The target is a thiol:disulfide interchange protein from Weeksellaceae.

Target sequence: MKKLFFGVTLLTVIIACKKTDSPVTGNKSNDRTEVSPDPEGKVKDFEKALPVLNEDKVAELLKTKDNDTLYVTNFFATWCGPCMIEIPYFKQEMEKMKGEKVKFTFVSVDQPDDWDTKVKEFGNIQGLSSQIVLFDMTKASPEFAKNNTKSWQGDAIPFTRITKGNQVDEKVGTLSHEEMQSKLKAFK

Starting binder: NEEKFQKMRKLLRKDPEEFLKKYPKYLTEEERKELEEIVKSGDSKKVIYFMLSPGFLDRLRERVAQ

A model of the two together, with the target as the first chain:
Amino acid sequence: MKKLFFGVTLLTVIIACKKTDSPVTGNKSNDRTEVSPDPEGKVKDFEKALPVLNEDKVAELLKTKDNDTLYVTNFFATWCGPCMIEIPYFKQEMEKMKGEKVKFTFVSVDQPDDWDTKVKEFGNIQGLSSQIVLFDMTKASPEFAKNNTKSWQGDAIPFTRITKGNQVDEKVGTLSHEEMQSKLKAFK
Amino acid sequence: NEEKFQKMRKLLRKDPEEFLKKYPKYLTEEERKELEEIVKSGDSKKVIYFMLSPGFLDRLRERVAQ
């Protein structure tokens, strides 16, 4: 009658290092043998690690593309009050634009120590986890913003860049809802 | 003054130790101590979080304009 315990043993702690050995693999504490029933609790799908992008991958997000998709990229942090003012506006526009060829991406510049806590929780609460990516600003070259944006210096948030084909618009600072709608409409 | 502010913010990002040497009078005592800790820690790249802190760049601009 050892099948149960062998299955648990097969989950051995070492195997977790295969994919991500972060604490996020954690259904081990549980049943033990008992298996803990927490695999699905607490919106486990939202507990997955958010994607971490290096400078080149963030640059790829910002690059104009030869297609008809509208790309909206916003840089924010969970501690940024002005950022929090505009996020609800983005969510309203995302809902209005469901089914359109548009991609919204929210780039968190929170410190890495906050990624698995504050940023992950923010994504879960806001329903934005599938649109949030992480960027460690300490690894950005001094020229990153100059090389990849029209108006941004990389030292102020919020920042929003909107592209479709070769058309580009940007905002350094908070967008009012009316401003956001106007900018999105200019792209059709 | 706007030209000086822009030069100063670029220097702060690139070389916070040199910023402390050249422009300490534009920081409050608390801001200066925080920046000194960043430089001393060897994590000078963390100056970006100092610069992103709410209102800092606006305050720096205003101080330079005085």

Every structure and outcome here is computed rather than measured, with each effect judged by comparing predicted interfaces.

The R9N/K45L variant is predicted to bind the target far less avidly than the starting design. Before the change, binder R9 in helix 1 forms a salt bridge with target D155, and binder K45 in helix 4 rests against target T138. Afterwards the binder cannot be placed reliably. Losing the charge pair is a plausible cause, but the two changes cannot be separated here. The starting sequence remains the working design.

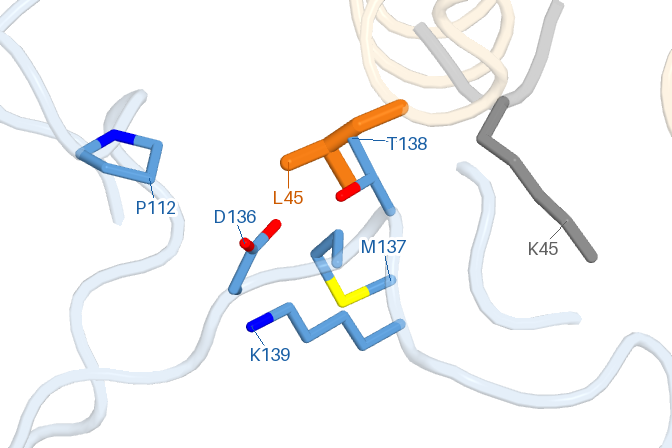
K45L near target P112, D136 and T138, with the variant laid onto the earlier pose, the old side chain gray, the new one orange and target residues blue. Here and below, any dashes link polar atoms that lie close in one sampled model; the text counts only contacts that most of the models share.

The K45F/Y49L substitution sharply reduces predicted affinity for the target. In the working design, both of these helix 4 residues lean on target T138, and Y49 also meets target Q111. The variant has no dependable docking geometry. Purely hydrophobic replacements may suit these polar partners poorly, though either change could be responsible.

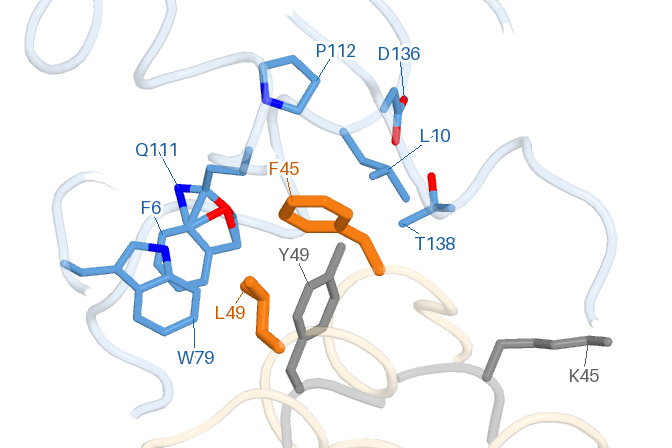
K45F and Y49L, shown with target residues including W79, Q111, P112 and T138.

The Q6E change compromises modelled affinity for the target. Binder Q6 in helix 1 hydrogen-bonds to target Q153, and E6 does too, so the contacts do not explain the loss. One possibility is that a new negative charge is unwelcome on a helix that also engages the acidic target D155. Q6 stays.

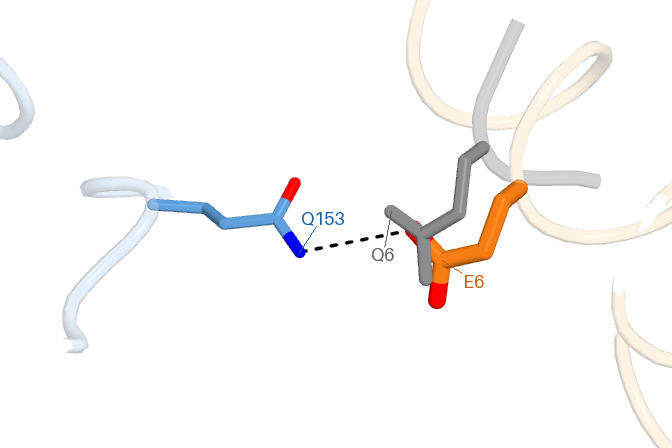
Q6E beside target Q153.

Consider Y49F. Relative to the working design, the expected affinity of this binder is greatly lowered. Binder Y49 lies against target Q111 and T138, and although phenylalanine keeps the ring, the prediction no longer settles on a trustworthy complex. Only the hydroxyl is gone, which suggests that it matters beside these polar residues, even though no specific hydrogen bond is identified.

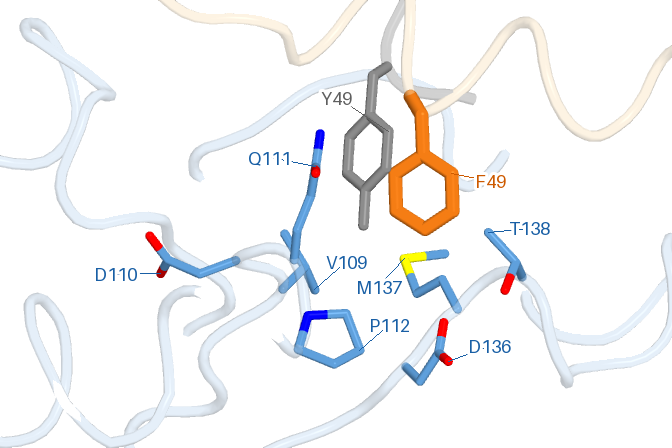
Y49F with target D110, Q111, P112 and T138.

With R13M/I48F, predicted binding to the target drops steeply. In the working design, I48 in helix 4 sits against target M137, T138 and D155, while R13 in helix 1 only grazes target M137, A140, S141, Q153 and G154. The variant's placement is too uncertain to read contacts from. A phenyl ring might crowd the space that isoleucine fills, or the arginine might contribute more than its light contacts suggest.

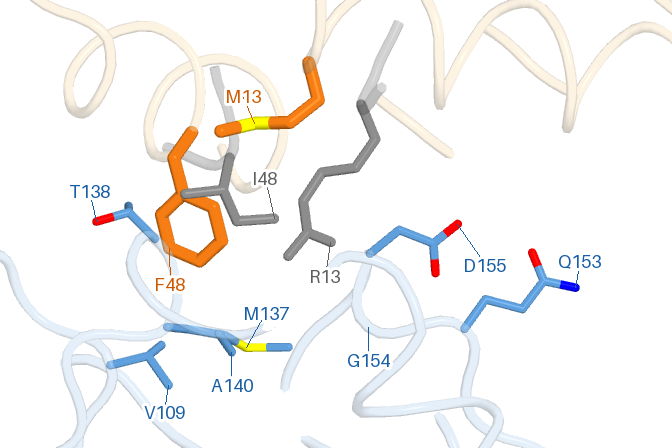
R13M and I48F among target M137, T138, Q153, G154 and D155.

Predicted affinity after L52V stands far below that of the working design. Binder L52 in helix 4 reaches target W79, D155, A156 and I157. The shorter valine keeps W79 and D155 but loses A156 and I157, and binder I48 also comes away from target T138. Position 52 appears to need enough length to reach into this largely hydrophobic patch.

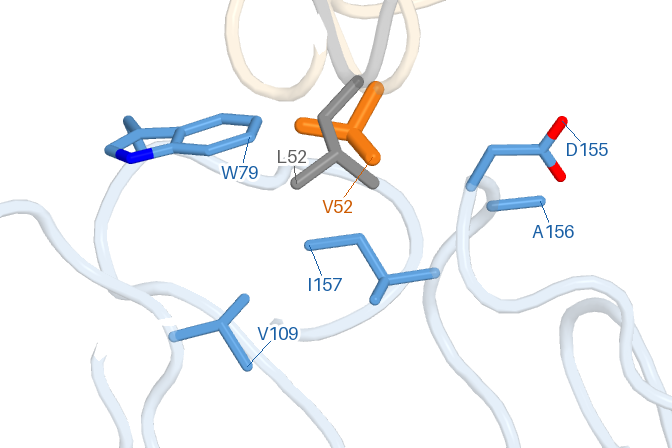
L52V with target W79, V109, D155, A156 and I157.

The K46M/P54Q variant is expected to bind much less avidly than the working design. Binder K46 in helix 4 only brushes target T138, and M46 remains marginal, near Q111 and T138. Binder P54, in the loop after that helix, rests on target W79, whereas Q54 hardly reaches it. Proline rings pair well with aromatic faces and stiffen loops, so P54Q is the more obvious suspect, but it is not isolated.

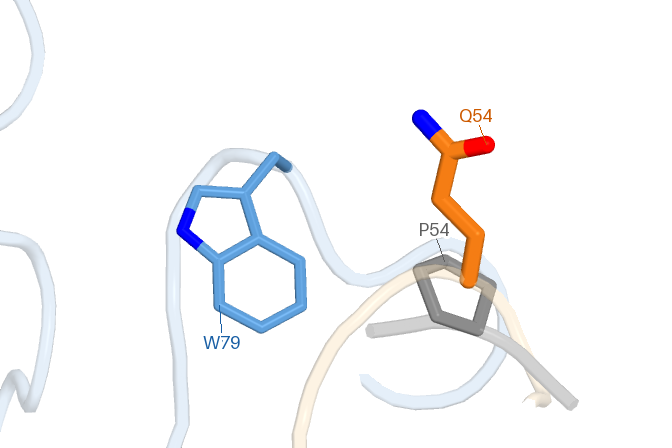
P54Q beside target W79.

The R9L substitution strongly reduces computed affinity for the target. Leucine cannot reproduce the salt bridge from binder R9 to target D155, and no credible bound arrangement emerges. This single change shows that replacing R9 can be enough for a large predicted loss. Together with R9N/K45L, it points to a need for a long, positively charged side chain here.

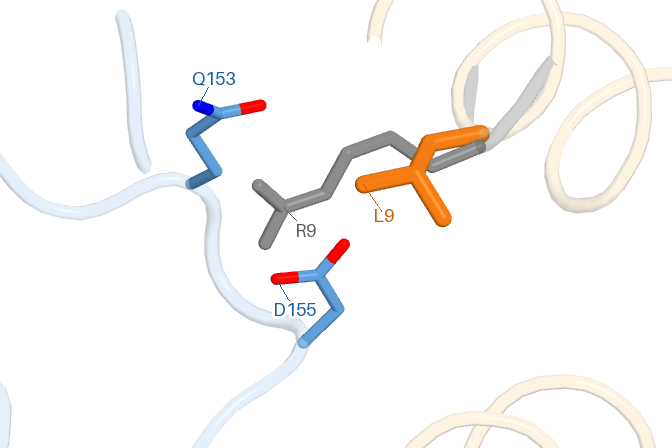
R9L near target Q153 and D155, with the variant laid onto the earlier pose.

The Y49L change severely compromises predicted affinity. The binder loses the ring that lies against target Q111 and T138, and its position on the target becomes uncertain. This change could therefore account for the K45F/Y49L result without any help from K45F. Neither leucine nor phenylalanine stands in for tyrosine, so hydrophobic bulk alone seems insufficient.

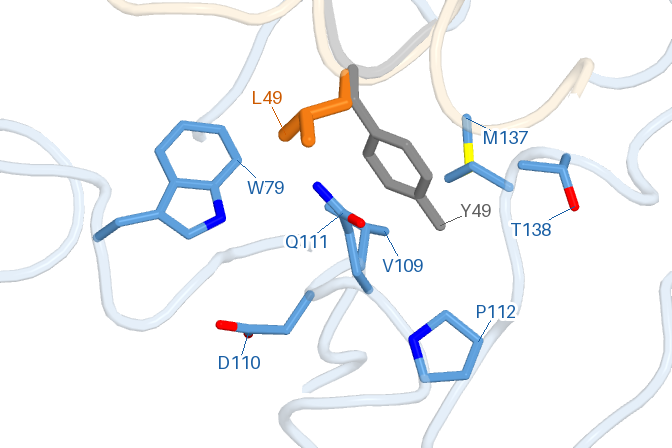
Y49L near target Q111, P112 and T138, with the variant laid onto the earlier pose.

Consider K10E/I48V. Modelled affinity is lowered by a wide margin relative to the working design. Binder K10 in helix 1 skims target Q153, while E10 has no lasting contact. Binder V48 keeps target M137 and T138 but loses the contact that isoleucine makes with D155. A new hydrogen bond from binder R9 to target Q153 evidently does not compensate. The smaller side chain, the charge reversal or both may be responsible. The working design is still the starting sequence.

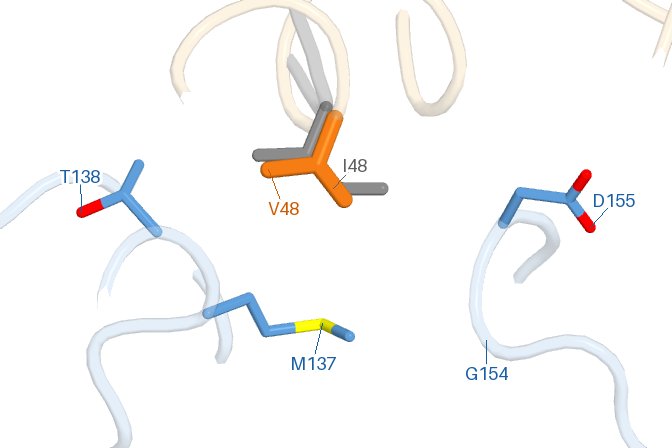
I48V with target M137, T138, G154 and D155.

With S44Q/L52M, predicted binding to the target rises. Binder position 44 in helix 4 has no persistent target contact as either serine or glutamine. Binder M52 retains target W79, D155 and I157 and exchanges A156 for V109, while binder I48 loses target T138. The longer, flexible methionine may fit the hydrophobic patch better, consistent with the loss seen for valine, although an indirect contribution from Q44 cannot be excluded. Both changes enter the working design.

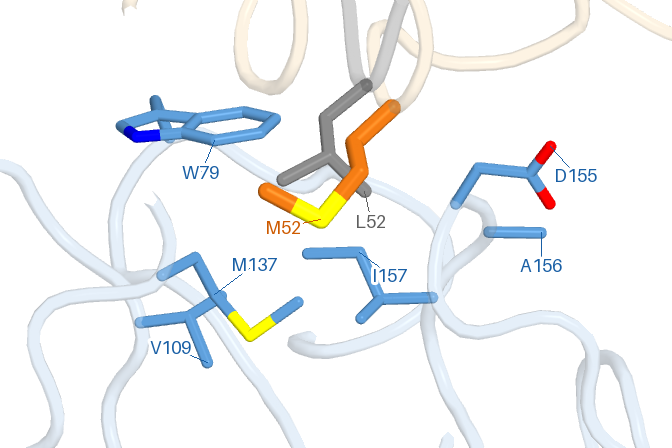
L52M among target W79, V109, D155, A156 and I157.

Computed affinity after L57A stands far below that of the new working design. Binder L57 in helix 5 lies against target D155, whereas alanine makes no sustained contact with the target. Binder M52 also loses target W79. The leucine probably serves both as a direct contact and as a support for the packing nearby, and it is kept.

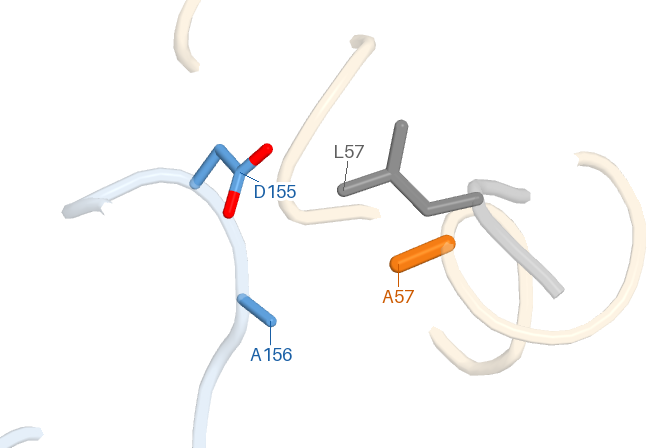
L57A beside target D155 and A156.

The Y49F variant, now made on the S44Q/L52M background, is predicted to bind less avidly than the working design. This time the complex can be placed, and binder F49 meets target Q111 and T138 just as tyrosine does. The contacts thus leave the loss unexplained. Removing the hydroxyl is unfavorable on both backgrounds, though less drastically here, which supports a preference for a polar tip on this ring. Y49 stays.

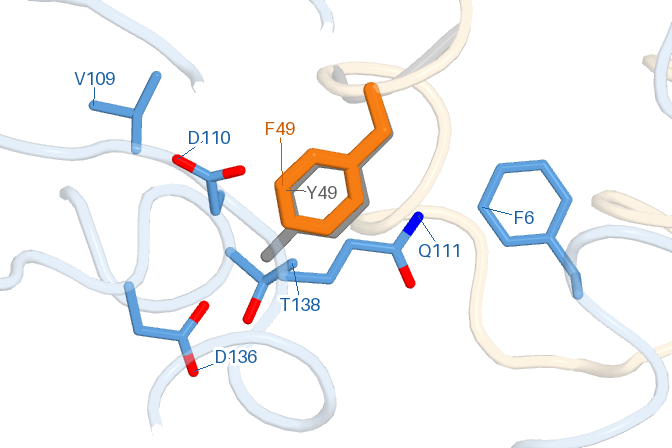
Y49F near target D110, Q111 and T138, with the old binder laid onto the new pose.

The S53Y substitution enhances predicted affinity for the target. Binder S53, in the loop between helices 4 and 5, makes only glancing contact with target W79, while tyrosine settles against it. An aromatic ring offers tryptophan much more surface than serine does, which probably explains the gain. S53Y joins S44Q/L52M in the working design.

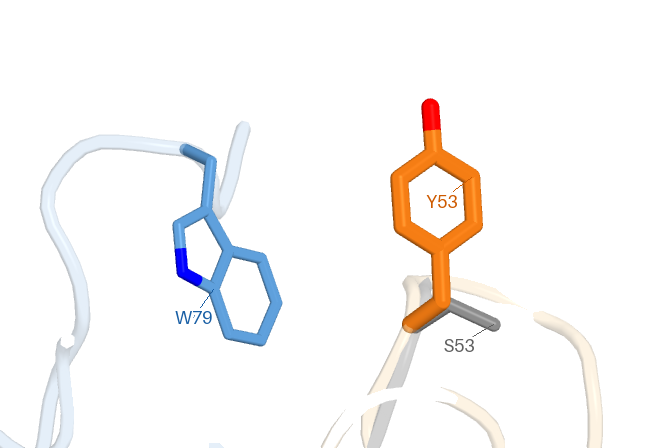
S53Y beside target W79.

The R13W/I48A change heavily compromises expected affinity. In the current working design, R13 hydrogen-bonds to the backbone of target G154, and I48 rests against target M137 and D155. The variant yields no reliable bound structure. Tryptophan lacks arginine's charge and flexible reach, and alanine removes most of the packing surface at position 48, so either could cause the loss. Neither is carried forward.

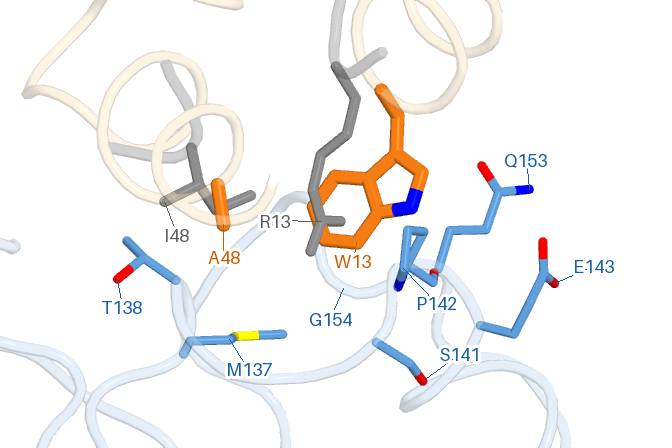
R13W and I48A with target M137, T138, S141, Q153 and G154.

The best design overall carries S44Q/L52M/S53Y. It is predicted to bind better than the starting design, and its interface is modelled with confidence.

Final binder: NEEKFQKMRKLLRKDPEEFLKKYPKYLTEEERKELEEIVKSGDQKKVIYFMMYPGFLDRLRERVAQ

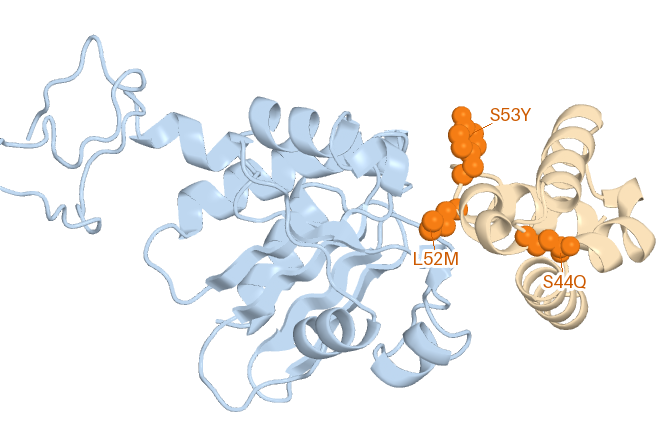
The final complex, with the target pale blue, the binder pale orange and the side chains changed by S44Q/L52M/S53Y as orange spheres.

The predictions favor a binder that surrounds target D155 and covers target W79. Helix 1 supplies the polar contacts: binder R9 forms the salt bridge to target D155 and leans on target Q153, binder Q6 hydrogen-bonds to that same glutamine, and binder R13 reaches the backbone of target G154. Arginine is preferred to leucine at position 9, and neutral glutamine to glutamate at position 6.

Binder I48, M51, M52 and L57 lay hydrophobic side chains around target D155, with I48 extending to target M137 and M52 to target V109 and I157. Length appears useful at positions 52 and 57. In the binder loop, tyrosine at 53 is favored against target W79, alongside P54, which in the final complex meets target W79, C80 and P82. Binder position 49 does best as tyrosine, hydroxyl included, facing target Q111 and T138.

The predictions argue against removing the charge at binder position 9, adding an acid at 6, shortening 52 or 57, or making 49 purely hydrophobic. Binder R13, K45, I48 and P54 are also sensible to retain, with less certainty, because each is altered only alongside another change.